Scientist: The target is a bacterial cupin type-1 domain-containing protein, with this sequence: MQRIHIDDAEGTLFPAGRRTRVLVGKDSPLQAKGFVMGRVRIFPGGSIPPHEHFNEEIYHILSGSGEMEAGNETETVRAGDTVYLDPNIPHTLRNTGGSDMEILFVYSPAGVVEHWQEELEGKR

The starting minibinder is: SAREQEEDYREWKRQFMEAVRRGPSEAEKEELKRQAAGLLQFMRKDPKEFERFARFVEEHLLRQ

Modelled complex:
Amino acid sequence: MQRIHIDDAEGTLFPAGRRTRVLVGKDSPLQAKGFVMGRVRIFPGGSIPPHEHFNEEIYHILSGSGEMEAGNETETVRAGDTVYLDPNIPHTLRNTGGSDMEILFVYSPAGVVEHWQEELEGKR
Amino acid sequence: SAREQEEDYREWKRQFMEAVRRGPSEAEKEELKRQAAGLLQFMRKDPKEFERFARFVEEHLLRQ
Repeated sequence: MQRIHIDDAEGTLFPAGRRTRVLVGKDSPLQAKGFVMGRVRIFPGGSIPPHEHFNEEIYHILSGSGEMEAGNETETVRAGDTVYLDPNIPHTLRNTGGSDMEILFVYSPAGVVEHWQEELEGKR
Repeated sequence: SAREQEEDYREWKRQFMEAVRRGPSEAEKEELKRQAAGLLQFMRKDPKEFERFARFVEEHLLRQ
């Protein structure tokens, strides 16, 4: 059995105003063959900015509220909501609330999504 | 934790100010305005910081 506590996952602070922590995947002792799992803390006014990837993905909202955009659809999401994101659909999540938004994400297949590095380099 | 939030806020603010000083595109400005609103909410408990940051945003983001 391998284990990590989220307090031991430093993660990455992104310029769009969030900290992403991969718990199963890159830079974690936990590796899964079929998926990546992690947590995101999105600051008030912060976001996961528009992007797409071939992976299917879910976001589960643990706390807070915001606006979820996927393709041509926009919905308000709040704690308890789960959103399924089809492969290659452009999507973004914005924290429109006054407190941090916490989410759990899972995507499949496993691997590193390129938009993270592009974002850090200022290309997105 | 409150410590993590404070550390993340400080780093995010630093990155925000750098992004504004680099001369953002029009599309980037719209995103930065949303970020500024979020950062100002965090600063409401420190009026001097709030005022200085609001002035920075006005001078470097809104006037360009």

Colleague: Every structure and binding effect we discuss is computed, and none is measured.

Scientist: The first trial changes the binder's glutamate 31 to arginine. On helix 2, Glu31 hydrogen-bonds to the target's Ser47. Is the mutation predicted to strengthen or weaken binding?

Colleague: It is predicted to weaken it, so the starting design remains the parent, the best design so far. Arg31 only grazes target Pro15, and the Ser47 bond is gone. Binder Asp8 also loses contact with target Leu13, as does binder Arg34 with target Arg94. Glutamate can accept a hydrogen bond from the serine hydroxyl, a role arginine probably cannot fill.

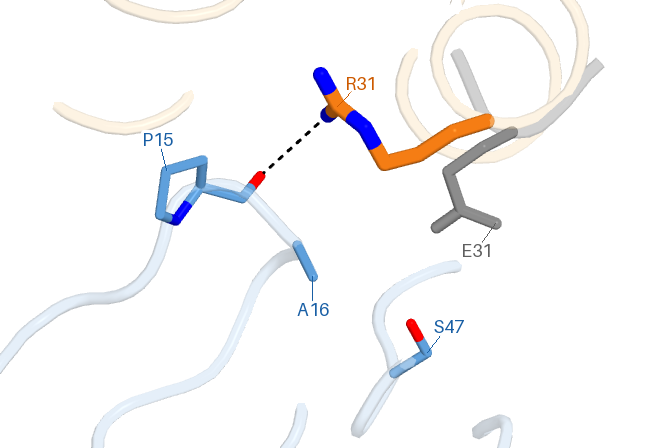
Glutamate 31 to arginine near target Pro15, Ala16 and Ser47, with the old side chain gray, the new one orange and target residues blue. Each close-up shows one of several predicted models, with close polar atoms joined by dashes; the text counts only contacts that most of the models share.

Scientist: Binder Gly38, on helix 2, brushes target Pro44 and Gly45. How would binding shift with glycine 38 to glutamine?

Colleague: It would likely weaken sharply. No reliable bound arrangement emerges, so there are no new contacts to inspect. The helix may pass too close to that target loop to fit a long side chain.

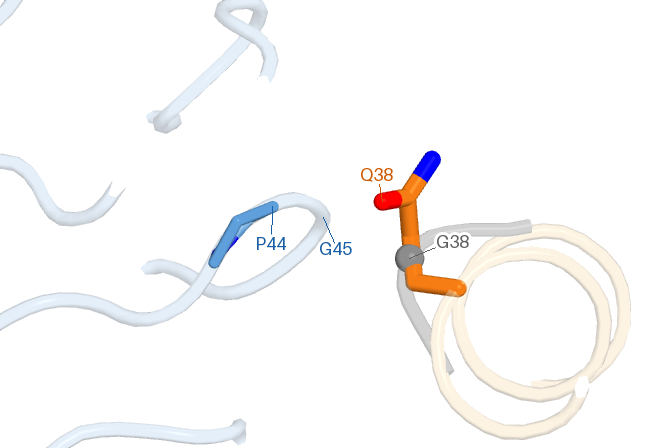
Glycine 38 to glutamine, beside target Pro44 and Gly45.

Scientist: On the same helix, Gln35 lightly touches target Pro15, Ala16 and Gly45. Does glutamine 35 to leucine undermine what the parent does well?

Colleague: Yes, predicted binding falls steeply, and the binder cannot be placed with confidence. The light original contacts hardly explain that, though a branched, nonpolar side chain may sit poorly against exposed target backbone.

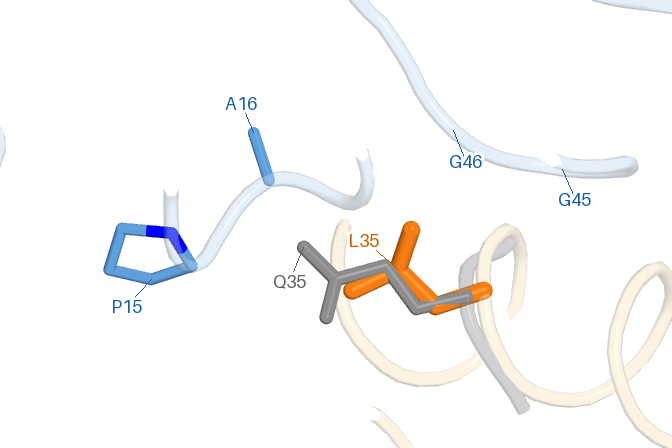
Glutamine 35 to leucine, with target Pro15, Ala16, Gly45 and Gly46.

Scientist: Starting from those same light contacts, evaluate the effect of glutamine 35 to serine on affinity.

Colleague: Predicted affinity decreases. Ser35 hydrogen-bonds to the backbone of target Pro15, while binder Gln15 and Glu31 gain contacts with target Leu13 and Pro49, respectively. However, binder Gln5 loses its bond to target Asp100, and binder Trp12 comes off target Gly45. Taken with leucine, this suggests that position 35 benefits from both glutamine's reach and its polarity.

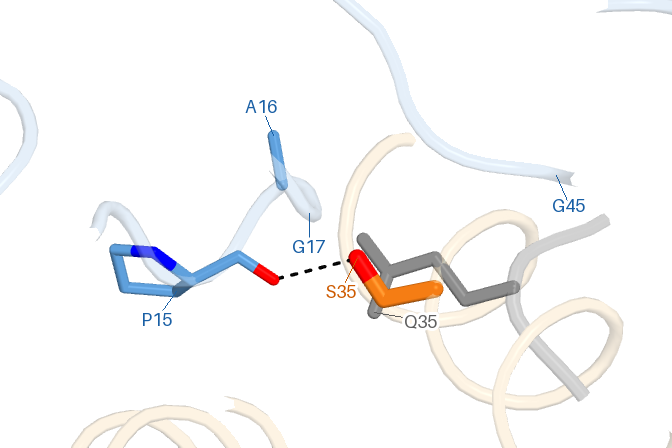
Glutamine 35 to serine, with target Pro15, Ala16, Gly17 and Gly45.

Scientist: On binder helix 1, Gln5 hydrogen-bonds to target Asp100. Could you check whether glutamine 5 to leucine gives the target a stronger partner?

Colleague: It gives a much weaker one in the prediction, with no dependable binding position. Leucine cannot make that bond, and a greasy group beside a carboxylate is probably unfavorable.

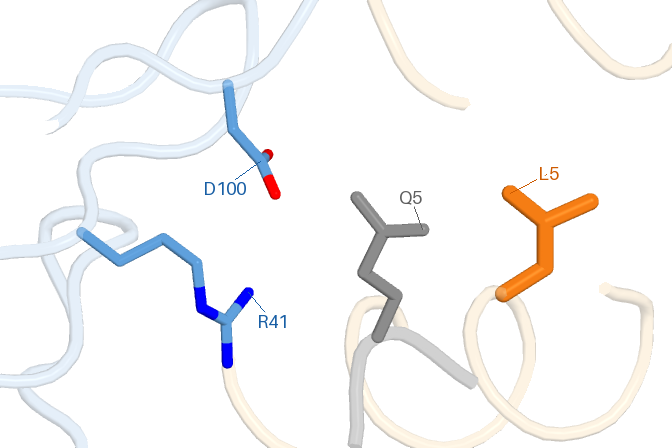
Glutamine 5 to leucine, laid onto the parent's pose near target Arg41 and Asp100.

Scientist: Further along helix 1, Gln15 skims target Leu13, Phe14 and Pro15. Is glutamine 15 to methionine predicted to strengthen or weaken binding?

Colleague: It is predicted to strengthen it, and this variant becomes the parent. Met15 rests against target Leu13 and Pro15, and binder Gln41 gains a hydrogen bond to the backbone of target Gly98. A flexible, nonpolar side chain probably covers the leucine and proline better than an amide does.

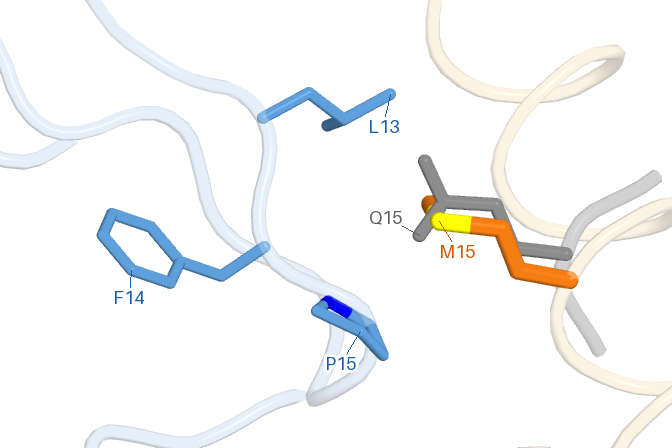
Glutamine 15 to methionine, with target Leu13, Phe14 and Pro15.

Scientist: Binder Asp8, on helix 1, lies against target Leu13 and Phe43 and forms a salt bridge with target Arg19. How would binding shift with aspartate 8 to methionine?

Colleague: It would likely weaken greatly, and the modelled complex becomes uncertain. Methionine might suit the nonpolar neighbors, but it offers Arg19 no opposite charge, which seems to matter more.

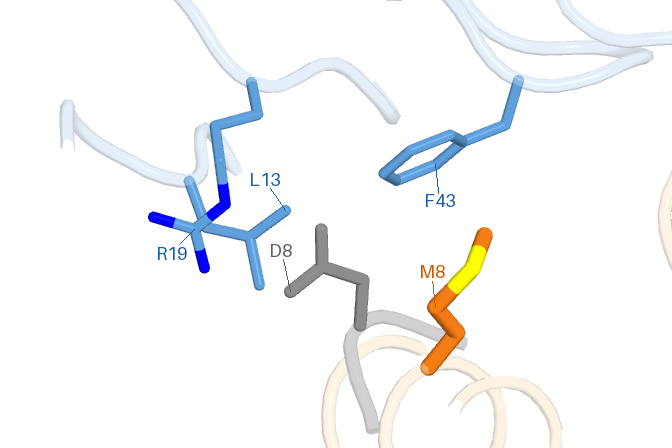
Aspartate 8 to methionine, laid onto the parent's pose near target Leu13, Arg19 and Phe43.

Scientist: Does aspartate 8 to phenylalanine undermine the parent, given the same salt bridge and packing to start from?

Colleague: Yes, severely, by the prediction. Again there is no trustworthy placement. With both a flexible and an aromatic replacement faring badly, I infer that this site favors a small, negatively charged residue.

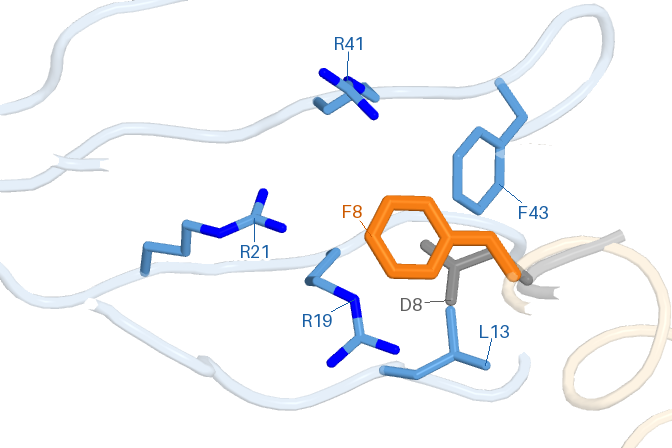
Aspartate 8 to phenylalanine, with target Leu13, Arg19, Arg21, Arg41 and Phe43.

Scientist: The binder's next residue, Tyr9, leans on target Phe43. What does tyrosine 9 to methionine do to affinity?

Colleague: Computed affinity increases, so Met9 joins Met15 in the parent. It keeps the contact with Phe43, while binder Gln5 loses its bond to target Asp100, which evidently is not essential. The contacts alone don't explain the gain, but methionine may adapt to the target's ring more easily than a rigid aromatic group can.

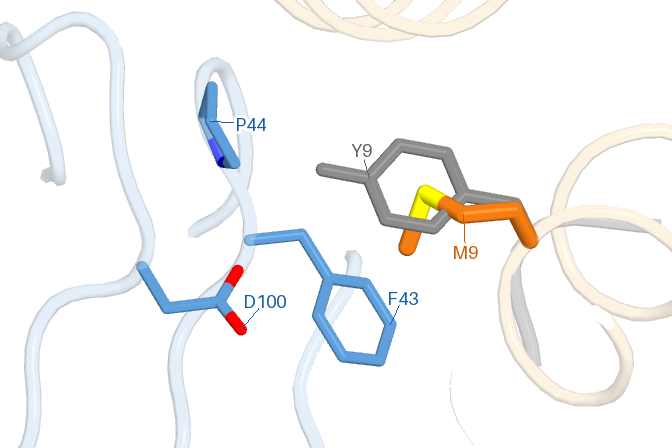
Tyrosine 9 to methionine, with target Phe43, Pro44 and Asp100.

Scientist: In this parent, Glu31 still hydrogen-bonds to target Ser47. Does glutamate 31 to arginine make a stronger partner in this background?

Colleague: No, a weaker one is predicted again. This time Arg31 bonds to the backbone of target Pro15 and touches target Ala16. Binder Glu4 pairs with target Arg21, and binder Gln5 regains target Asp100. Both arginine trials give up Ser47, and these additions apparently don't compensate.

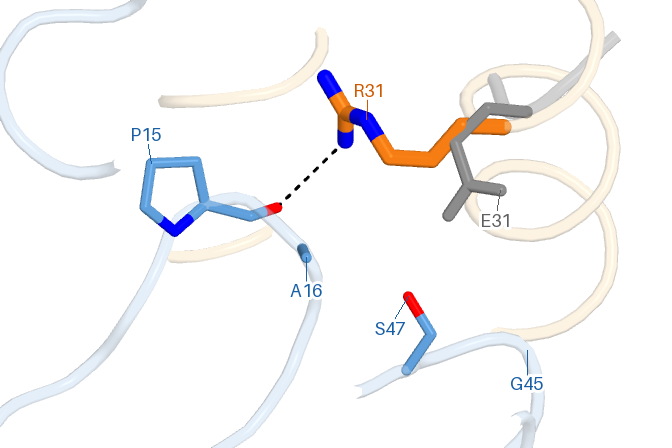
Glutamate 31 to arginine, with target Pro15, Ala16, Gly45 and Ser47.

Scientist: Binder Met9 sits against target Phe43. Is methionine 9 to glutamate expected to strengthen or weaken binding?

Colleague: It is expected to weaken it considerably. Glu9 finds no lasting contact, and binder Gln41 lets go of target Gly98, although binder Glu4 and Phe42 pick up target Arg21 and Pro44, respectively. A carboxylate probably prefers water to the phenylalanine's nonpolar surface.

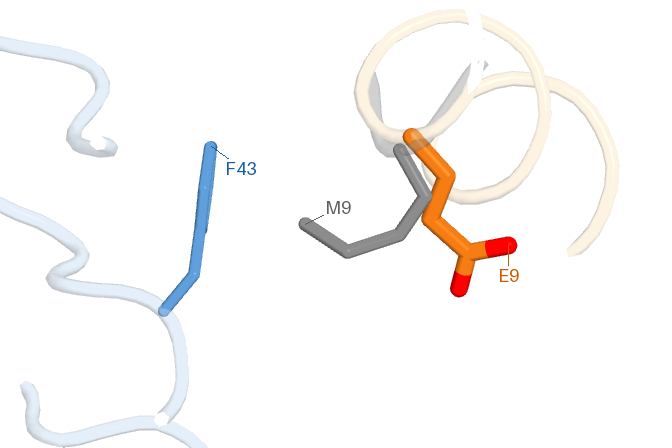
Methionine 9 to glutamate, beside target Phe43.

Scientist: On binder helix 2, Gln41 touches target Gly98 and hydrogen-bonds to its backbone. How would binding shift with glutamine 41 to leucine?

Colleague: Predicted binding stays about the same, and the parent keeps Gln41. Leu41 lies against target Pro44 and Gly98, and binder Glu4 gains a salt bridge with target Arg21. The added contacts may roughly repay the lost hydrogen bond.

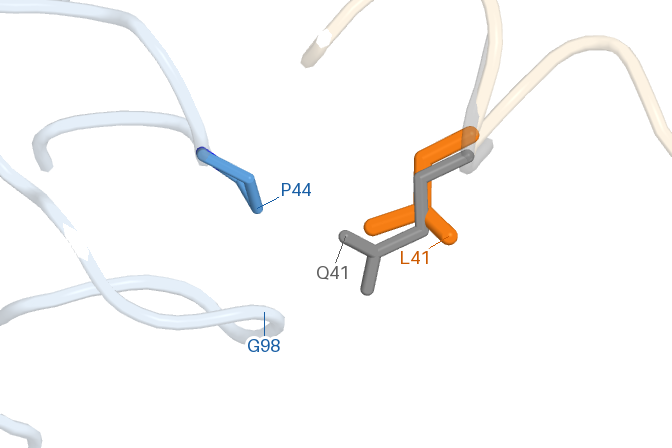
Glutamine 41 to leucine, with target Pro44 and Gly98.

Scientist: Binder Trp12, on helix 1, hydrogen-bonds to the backbone of target Pro15 and covers target Ala16, Gly17, Phe43, Gly45 and Gly46. Does tryptophan 12 to tyrosine undermine what the parent does well?

Colleague: No, it is predicted to build on it, and Tyr12 is carried forward. Its ring still meets Gly17 and Phe43, while its hydrogen bonding moves to the backbone of target Pro44 and Gly46. Binder Met9 now reaches Pro44 too, and binder Gln35 and Gln41 bond to the target backbone at Pro15 and Thr96, respectively. The hydroxyl seems well placed for this glycine-rich stretch, and the smaller ring may let both helices settle closer.

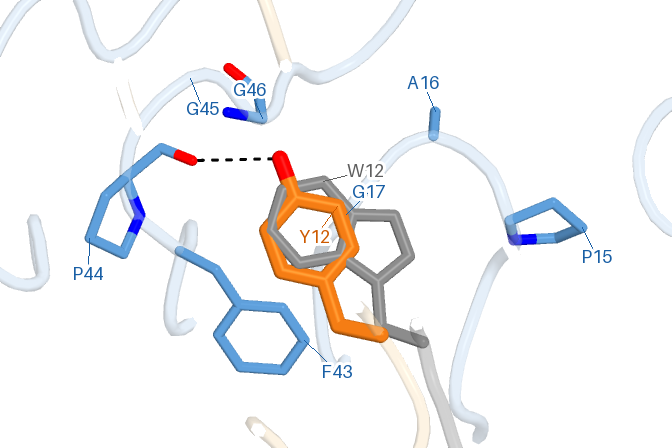
Tryptophan 12 to tyrosine, with target Pro15 through Gly17 and Phe43 through Gly46.

Scientist: Binder Gln5 now only grazes target Asp100. Evaluate the effect of glutamine 5 to arginine on affinity.

Colleague: Modelled affinity decreases. Arg5 lies against Asp100 and forms a salt bridge with it, binder Asp8 regains target Leu13, and binder Tyr12 bonds to the backbone of target Gly45. But binder Gln35 loses its bond to target Pro15. The cause is unclear, though an exposed salt bridge may be worth too little to offset a shift elsewhere.

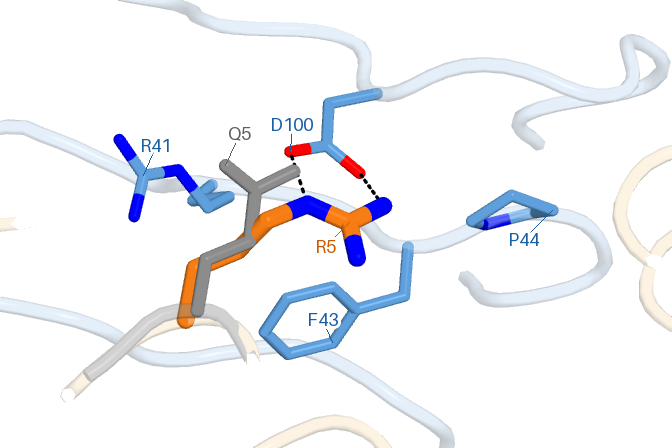
Glutamine 5 to arginine, with target Arg41, Phe43, Pro44 and Asp100.

Scientist: Binder Met9 currently contacts target Phe43 and Pro44. Could you check whether methionine 9 to phenylalanine makes a stronger partner than the parent?

Colleague: The prediction is a far weaker one. Phe9 has no stable hold on the target. Binder Tyr12, Gln35 and Gln41 lose their bonds to target Pro44, Pro15 and Thr96, respectively. A new bond from Tyr12 to target Gly45 and a salt bridge from binder Glu31 to target Arg94 don't make up for it. As with tyrosine here, a stiff ring probably fits less well than methionine.

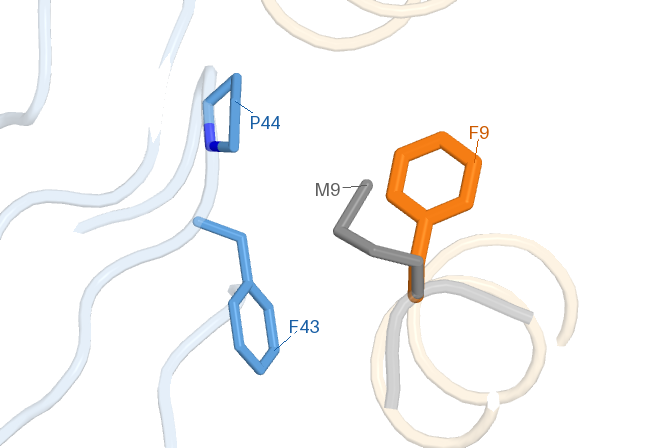
Methionine 9 to phenylalanine, with target Phe43 and Pro44.

Scientist: On binder helix 2, Phe42 rests on target Pro44. Is phenylalanine 42 to tyrosine predicted to strengthen or weaken binding?

Colleague: Neither. Predicted binding is about level, so Phe42 stays. Tyr42 rests on the same proline, suggesting that the ring does the work and the hydroxyl adds little.

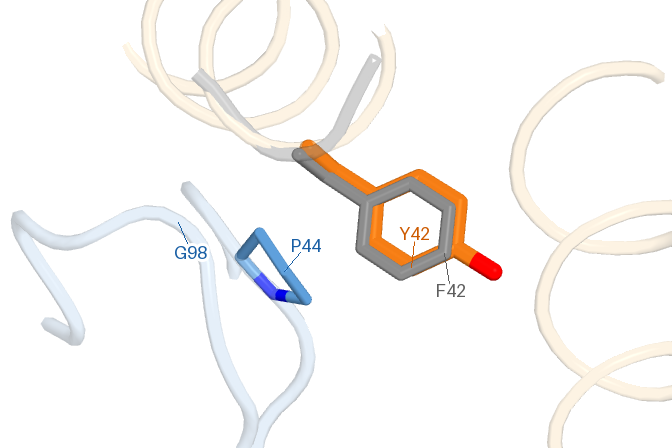
Phenylalanine 42 to tyrosine, with target Pro44 and Gly98.

Scientist: Which design comes out best overall?

Colleague: The one combining glutamine 15 to methionine, tyrosine 9 to methionine and tryptophan 12 to tyrosine. It is predicted to bind far better than the starting design, with a confidently modelled interface. Its sequence is: SAREQEEDMREYKRMFMEAVRRGPSEAEKEELKRQAAGLLQFMRKDPKEFERFARFVEEHLLRQ

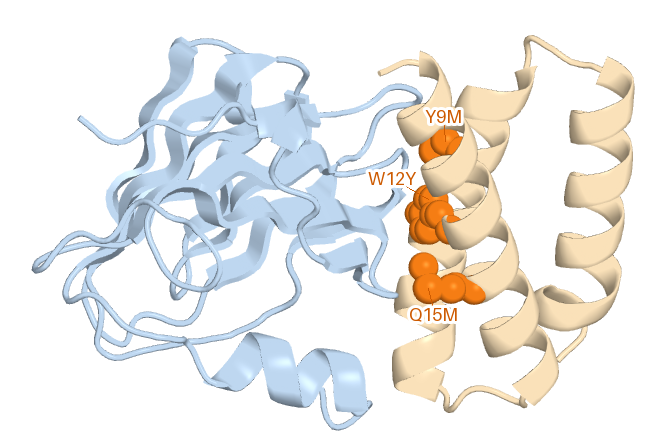
The final complex, with the target pale blue, the binder pale orange and side chains that differ from the start as orange spheres.

Scientist: So what does this target want from a binder?

Colleague: On binder helix 1, the predictions favor aspartate at 8 to pair with target Arg19, and flexible, nonpolar methionines at 9 and 15. Met9 covers target Phe43 and Pro44, and Met15 covers target Leu13 and Pro15. At 12 they favor tyrosine, whose ring meets target Gly17 and Phe43 while its hydroxyl reaches the backbone of target Pro44 and Gly46.

On helix 2, they favor glutamate at 31 for target Ser47, glutamine at 35 for the backbone of target Pro15, and glycine at 38, where room seems scarce. Binder position 41 accepts glutamine or leucine near target Gly98, and 42 accepts phenylalanine or tyrosine against target Pro44.

In the binder, the predictions argue against nonpolar replacements at 5, 8 and 35, serine at 35, arginine at 5 or 31, a ring or negative charge at 9, and a long side chain at 38.